Target, the tRNA-specific adenosine deaminase of Staphylococcus aureus: MTNDIYFMTLAIEEAKKAAQLGEVPIGAIITKDDEVIARAHNLRETLQQPTAHAEHIAIERAAKVLGSWRLEGCTLYVTLEPCVMCAGTIVMSRIPRVVYGADDPKGGCSGSLMNLLQQSNFNHRAIVDKGVLKEACSTLLTTFFKNLRANKKSTN

Starting minibinder, 72 residues: ELEITLYNAKDENDVLAKLIVRPGSYILRDKNGKDVDVTGLSEKEIEKVITVMIKLASDFEEFKLRIIDKDQ

A model of the two together, with the target as the first chain:
């Protein structure tokens, strides 16, 4: 019995917080020994920082909690497939397992455009389990962009 | 344990469904507070239940969803 639905549901809750701030609804949870040690959501617009992605913030928080840049024994749950920046951060932080919900065909680097998490030439490879609550995660994104477009039409 | 509640946007006490998620178990409660036996559902089927609850809250202004970690 896995806890992946449980932790991805928590990541969805973080994504909903991002949507409430007007951010793209992406959430991330990091666990160790089946305990949440960090959670975060997208804050790129709020902080005006290109690195303020859900998974990047969660990784930095987990490293602070553990007192180590090495996130050995951790699992990252994220609602959207990691991009090039976050896939690189995952590799550099030695995270052994990544679980993601929705694919990102335009920017994903964990199975769509490329797969940086499972490159045999890197000194670290993660286990990647994709598609956990995929449709739920996709729905958050499509609803967000639909509402954003509708609001632009009505407000000029 | 997590508590996923789908409720009426105009009356948060008007609960339409609640899914309680624990390691190894799930409890679905209907609008009358009755437990629906879901012990035979696969993890994929539970994912579908969660997805439907989220879609209802996303697609219809009449519904809202909250997710609460009861252990926090």
């Amino acid at each position: 019995m896995t806890n992946d639905i449980y932790f991805m549901t928590l990541a969805i809750e973080e994504a909903k917080k991002a949507a409430q701030l007007g951010e793209v609804p992406i959430g991330a949870i990091i666990t160790k020994d089946d305990e949440v040690i960090a959670r975060a959501h997208n804050l790129r617009e709020t902080l005006q920082q290109p690195t303020a992605h859900a998974e990047h913030i969660a990784i930095e928080r987990a490293a602070k909690v553990l007192g180590s840049w090495r996130l050995e024994g951790c699992t990252l749950y994220v609602t959207l497939e990691p991009c090039v920046m976050c896939a690189g951060t995952i590799v550099m932080s030695r995270i052994p397992r990544v679980v993601y919900g929705a694919d990102d065909p335009k920017g994903g680097c964990s199975g769509s455009l490329m797969n940086l998490l499972q490159q045999s030439n890197f000194n670290h490879r993660a286990i990647v389990d994709k598609g956990v609550l995929k449709e739920a995660c996709s729905t958050l994104l499509t609803t967000f962009f639909k509402n954003l477009r509708a609001n632009k039409k009505s407000t000029n | 344990e997590l508590e996923i509640t789908l409720y009426n946007a105009k009356d948060e006490n008007d609960v339409l469904a609640k899914l309680i998620v624990r390691p190894g178990s799930y409890i679905l409660r209907d609008k009358n507070g009755k437990d629906v036996d879901v012990t035979g559902l696969s993890e994929k089927e539970i994912e579908k239940v969660i997805t439907v609850m989220i879609k209802l809250a996303s697609d219809f202004e009449e519904f809202k969803l909250r997710i609460i970690d009861k252990d926090q």

The site is mostly helical and joins two stretches of the target, Met1 to Lys16 and Gly131 to Thr143, with Arg39 nearby. All structures and outcomes are computed rather than measured, and each effect comes from comparing the scores of predicted interfaces. Every trial mutates the parent sequence, the best binder so far, which is replaced only by a superior variant.

## Trial 1: G24I and K55N

The binder's loop residue Gly24 grazes target Met1, and its helical Lys55 rests on target Thr139. Predicted affinity falls. No reliable pose emerges, so contacts cannot show which mutation is responsible.

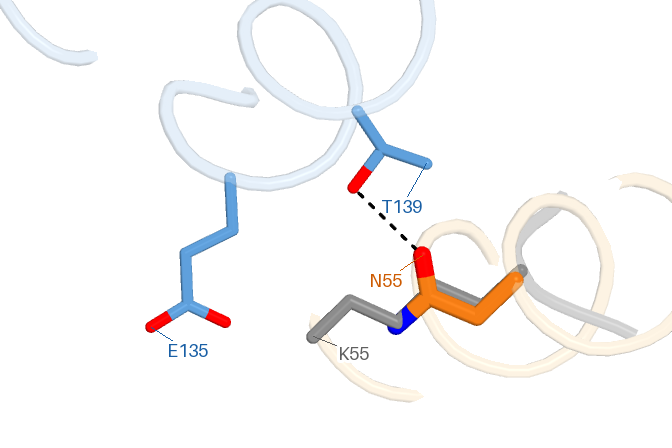
K55N beside target Glu135 and Thr139, with the old side chain gray, the new one orange and target residues blue. Here and below, any dashes link polar atoms that lie close in one sampled model; the text follows the consensus of the predictions, so the two can differ.

## Trial 2: S58N and D69L

Binder Ser58 lies against target Thr143, while Asp69 brushes target Tyr6. The variant is inferior by the score. Its placement is uncertain, leaving the cause open.

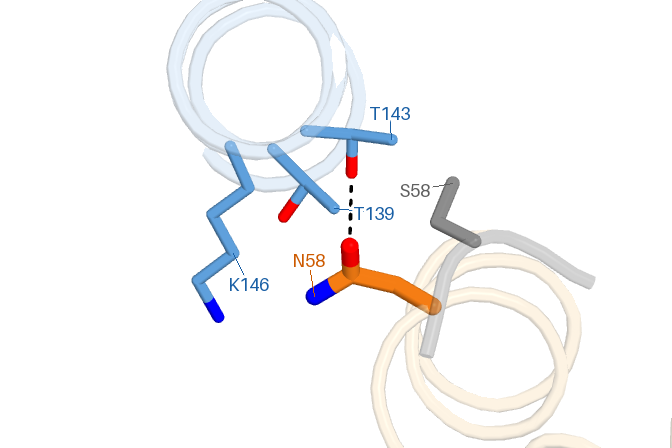
S58N with target Thr139, Thr143 and Lys146.

## Trial 3: E1W and E43Y

Binder Glu1 just reaches target Tyr6, and Glu43 leans on target Ile5. Predicted affinity is essentially unchanged. Trp1 stays peripheral, while Tyr43 meets target Met1 and hydrogen-bonds to Thr2. Contacts lost elsewhere may offset these gains.

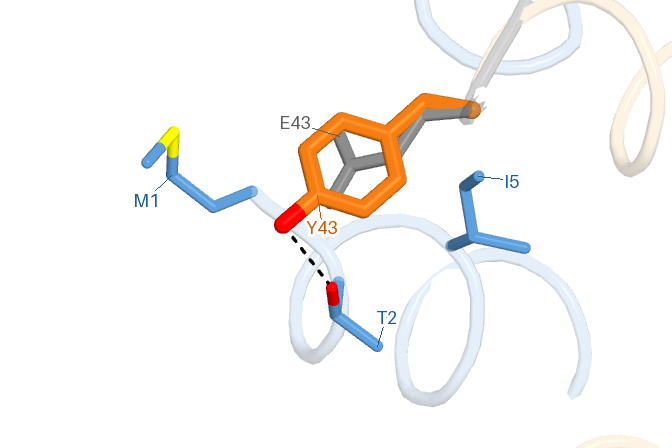
E43Y with target Met1, Thr2 and Ile5.

## Trial 4: E47I and S58L

Binder Glu47 sits against target Ile5 and Leu133 and hydrogen-bonds to the Leu133 backbone; Ser58 touches target Thr143. Predicted affinity falls sharply, and no dependable pose results. Isoleucine's side chain cannot make that hydrogen bond, though leucine's bulk at 58 may also matter.

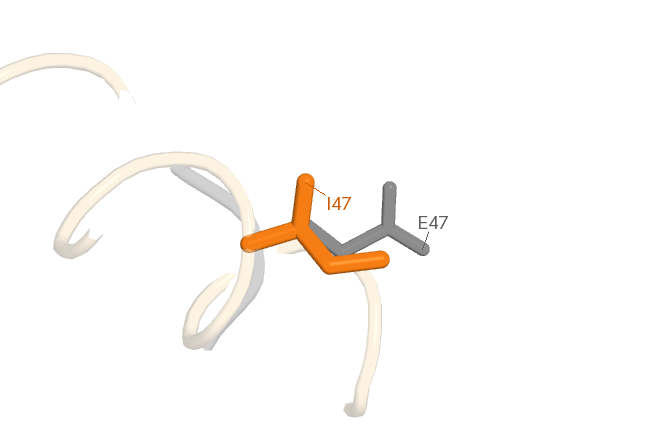
E47I, with the old binder laid onto the new pose and no target residue near enough to draw.

## Trial 5: E47M and T51H

Binder Glu47 bonds to the backbone of target Leu133, and Thr51, one helical turn along, contacts target Glu135 and Ala136. By the score, this pair is far inferior. The binder cannot be placed reliably, plausibly because methionine lacks glutamate's hydrogen-bonding oxygens.

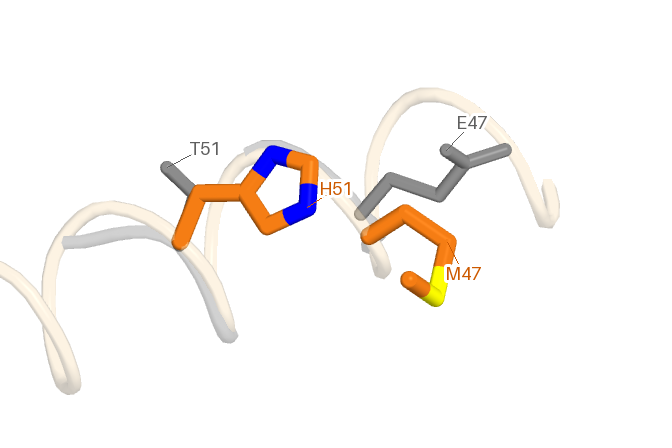
E47M and T51H, with the old binder overlaid on the new pose and no target residue in range.

## Trial 6: L2V and I68V

Binder Leu2 lies across target Tyr6, Thr9 and Leu10, whereas Ile68 has no lasting contact. Predicted affinity rises greatly, and both mutations enter the parent sequence. Val2 keeps the same partners, Val68 grazes target Glu13, and binder Ser58 gains a hydrogen bond to target Thr143. Valine suits strands and its smaller size may let the sheet settle better, but neither mutation can be credited alone.

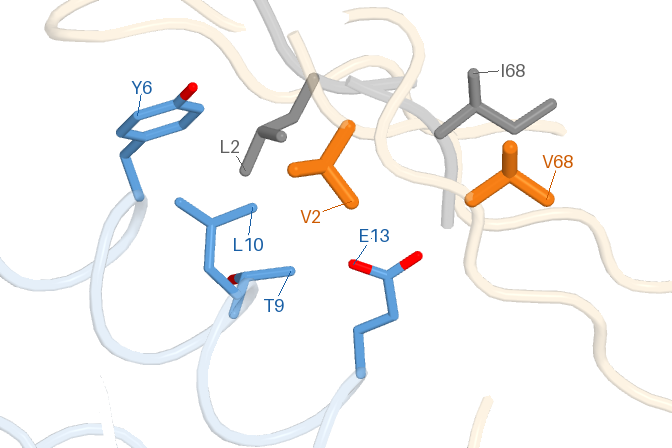
L2V and I68V with target Tyr6, Thr9, Leu10 and Glu13.

## Trial 7: I54F and F63Y

On the binder helix, Ile54 touches target Ala136 and Thr139; the strand residue Phe63 makes no steady contact. The variant is superior by the score and becomes the parent sequence. Phe54 keeps both partners and also reaches target Ile12, while Tyr63 stays out of contact. The ring probably fills hydrophobic space between the two target stretches.

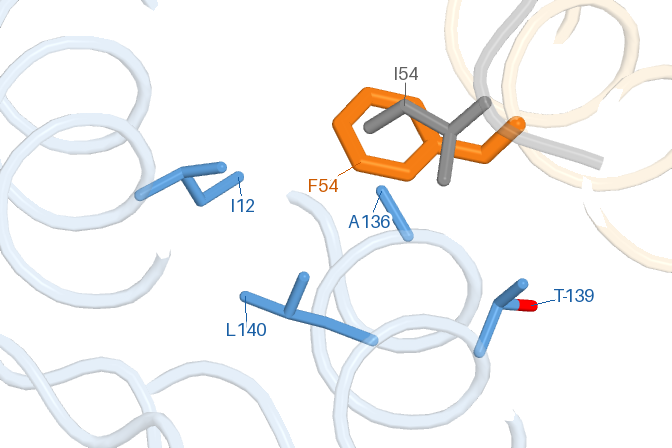
I54F with target Ile12, Ala136, Thr139 and Leu140.

## Trial 8: E43Y and I67Y

Binder Glu43 now contacts target Met1, Thr2 and Ile5, and Ile67 nestles among target Thr9, Ile12, Glu13 and Lys16. Predicted affinity falls steeply, with no trustworthy pose. Since E43Y was tolerated in trial 3, the likelier cause is a tyrosine too large for the space at 67.

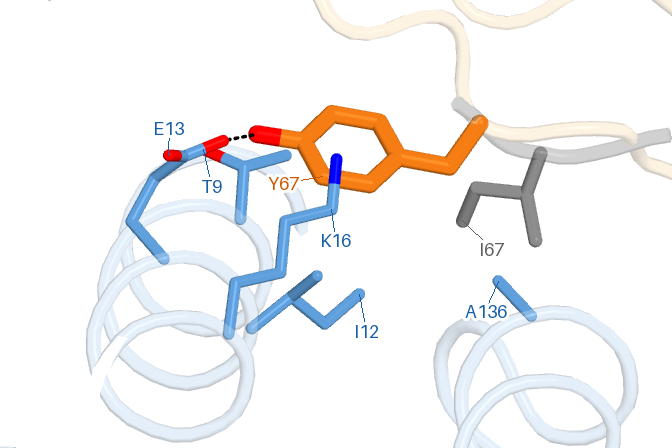
I67Y, with the old binder laid onto the new pose, beside target Thr9, Ile12, Glu13 and Lys16.

## Trial 9: E43D and V49I

Binder Glu43 touches target Met1 and Ile5 and bonds to the Thr2 backbone; Val49 has no regular target partner. The score hardly moves. Asp43 retains only Ile5, but a new backbone hydrogen bond from binder Gly24 to target Asn3 may compensate.

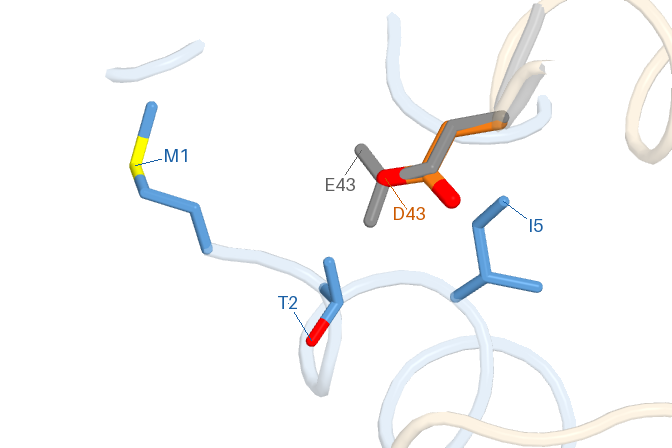
E43D with target Met1, Thr2 and Ile5.

## Trial 10: V36T and S58A

Binder Val36 lacks steady contact, while Ser58 hydrogen-bonds to target Thr143. Predicted affinity rises slightly, and the parent sequence takes both mutations. Ala58 only skims target Thr139 and Thr143, and binder Ile46 now meets target Ile5. The serine's bond appears dispensable, though the source of the gain is unclear.

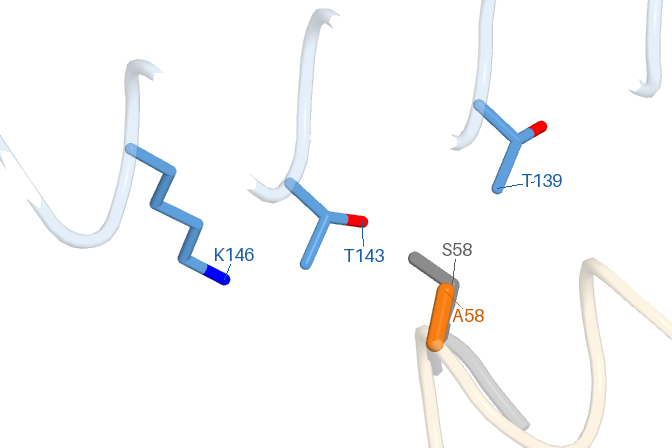
S58A with target Thr139, Thr143 and Lys146.

## Trial 11: P23S and Q72D

Binder Pro23 rests on target Tyr6, and Gln72 on target Arg39. The result is far inferior by the score. Ser23 adds a hydrogen bond to target Asn3, and Asp72 pairs with target Lys17 but also approaches Glu13. Charge repulsion, a looser loop, or the accompanying loss of binder Glu47's bond to target Leu133 could outweigh the additions.

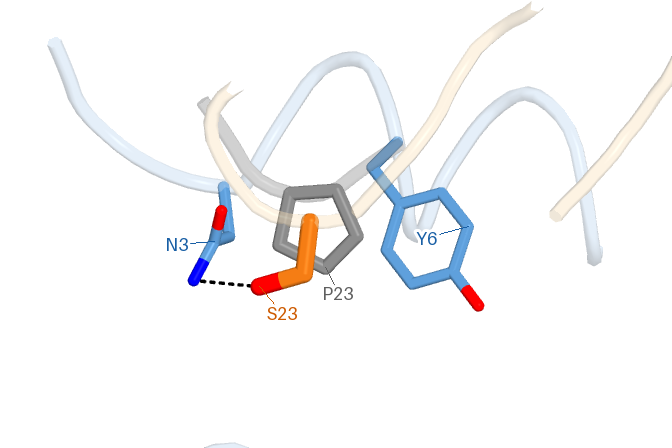
P23S with target Asn3 and Tyr6.

## Trial 12: T51H and K55N

Binder Thr51 contacts target Glu135, and Lys55 now only brushes target Glu135 and Thr139. Predicted affinity holds about level. His51 hydrogen-bonds to Glu135 without evident benefit. This tolerance casts suspicion on G24I in trial 1 and E47M in trial 5, although the parent sequence has since changed.

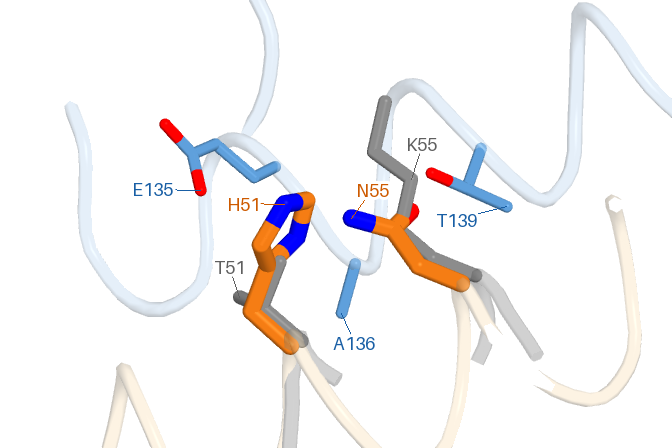
T51H and K55N with target Glu135, Ala136 and Thr139.

## Trial 13: E43D and V68S

Binder Glu43 bonds to target Thr2 and touches Ile5, while Val68 grazes target Glu13. The variant scores much like the parent sequence. Asp43 keeps only Ile5, and Ser68 remains marginal, suggesting that neither the Thr2 bond nor a hydrophobic residue at 68 is essential.

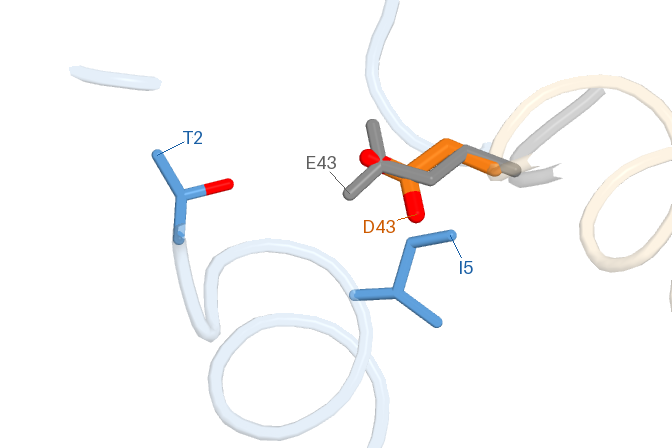
E43D with target Thr2 and Ile5.

## Trial 14: E1Y and V21L

Target Tyr6 is touched lightly by binder Glu1 and more fully by Val21. A large fall in predicted affinity follows. Tyr1 remains peripheral, but Leu21 shifts to target Thr9, which binder Ile67 loses. The longer leucine may disturb the seating of the sheet.

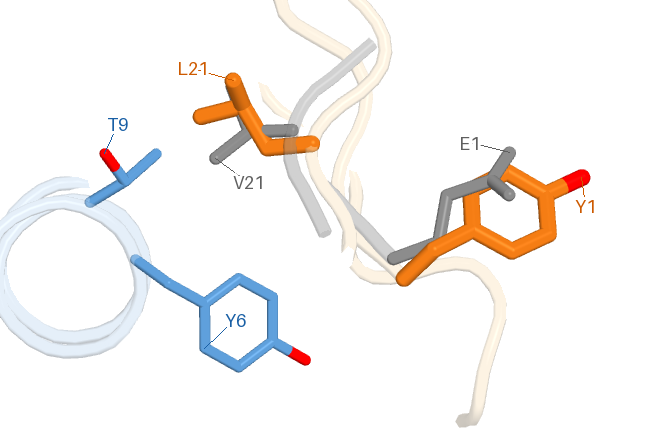
V21L and E1Y with target Tyr6 and Thr9.

## Trial 15: E43D and E47M

Binder Glu43 and Glu47 both touch target Ile5, bonding respectively to target Thr2 and the Leu133 backbone. The variant is far inferior by the score and has no reliable pose. E43D was tolerated twice, so losing the polar tip at 47 is the probable cause.

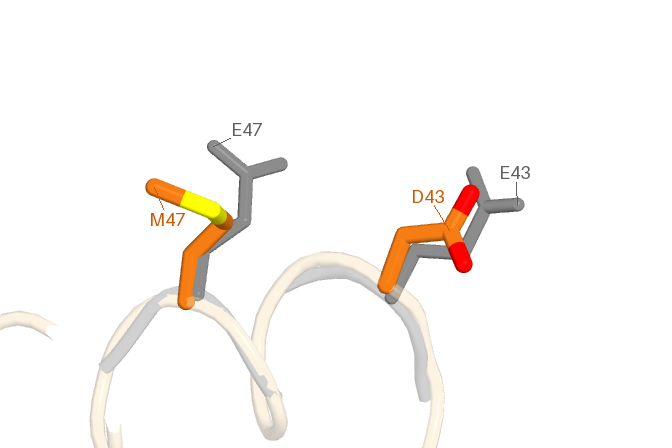
E47M and E43D, with the old binder superposed on the new pose and no target residue close enough to show.

## Trial 16: V21S and V68N

Binder Val21 lies against target Tyr6, and Val68 skims target Glu13. Predicted affinity falls a long way. Ser21 scarcely reaches Tyr6, while Asn68 keeps its faint contact. Since position 68 accepted polar serine, reduced hydrophobic packing at 21 is the likelier explanation.

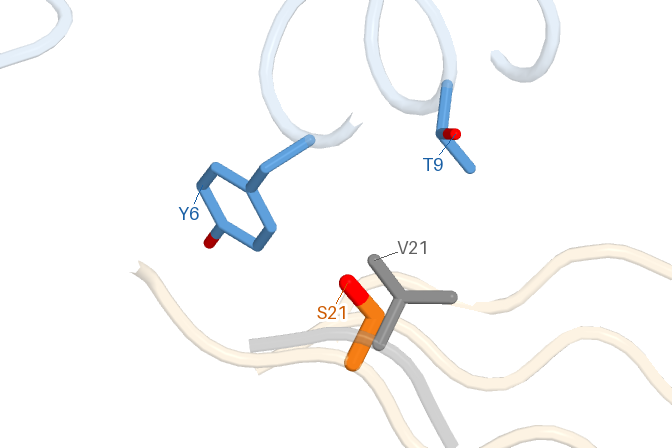
V21S with target Tyr6 and Thr9.

## Trial 17: F54I and Q72Y

Binder Phe54 spans target Ile12, Ala136, Thr139 and Leu140, and Gln72 meets target Arg39. This variant is inferior by the score. Tyr72 retains Arg39, but Ile54 loses Ile12 and Leu140, supporting the inference that the ring usefully bridges the target helices.

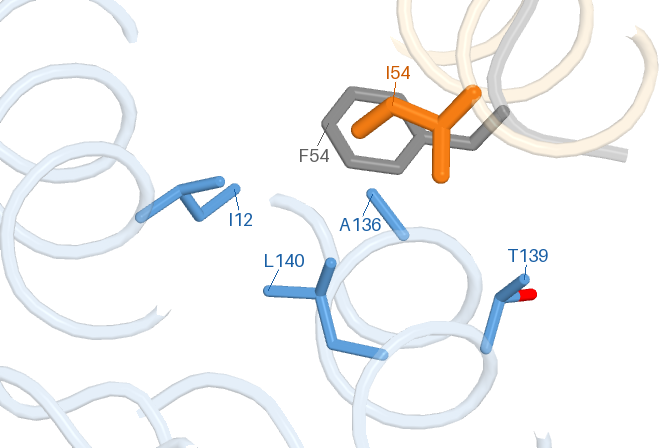
F54I with target Ile12, Ala136, Thr139 and Leu140.

## Trial 18: T39S and E47Q

Binder Thr39 has no steady contact; Glu47 touches target Ile5 and Leu133, bonding to the latter's backbone. Predicted affinity stays about the same. Ser39 brushes target Met1, and Gln47 preserves both packing and bond. Position 47 therefore seems to need a hydrogen-bonding group rather than a charge.

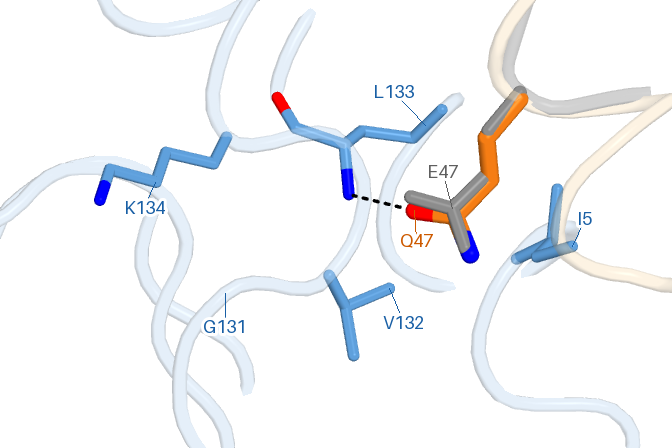
E47Q with target Ile5 and Gly131 to Lys134.

## The resulting design

The best design comes from trial 10. It carries L2V, V36T, I54F, S58A, F63Y and I68V, and its predicted affinity is far above that of the start.

Final sequence: EVEITLYNAKDENDVLAKLIVRPGSYILRDKNGKDTDVTGLSEKEIEKVITVMFKLAADFEEYKLRIVDKDQ

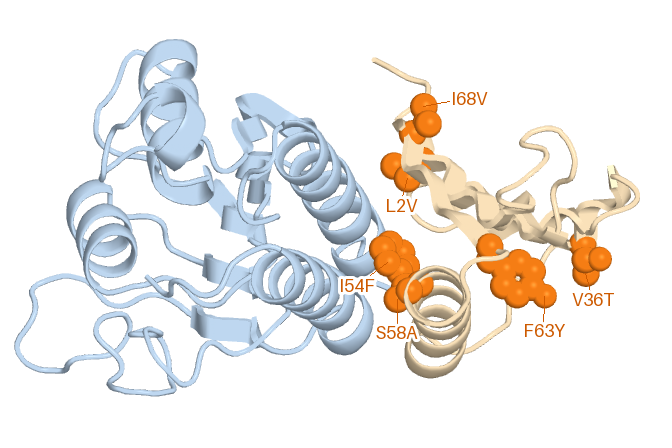
The whole final complex, target pale blue and binder pale orange, with side chains that differ from the start as orange spheres.

The predictions favor compact hydrophobic side chains on the binder's strands: Val2 and Val21 against target Tyr6, and Ile67 among target Thr9, Ile12, Glu13 and Lys16. On the binder helix, they favor phenylalanine at 54, reaching target Ile12 and Leu140, and glutamate or glutamine at 47, bonded to the target's Leu133 backbone. A small residue suits binder position 58, while 43, 51 and 68 tolerate some variety.

Because mutations came in pairs, the cautions are inferences. The predictions argue against a nonpolar residue at binder position 47, a bulky ring at 67, a longer or polar residue at 21, and replacing Pro23 while placing an acid at 72. Close fit and the bond to target Leu133 appear to matter more than extra hydrogen bonds at the rim.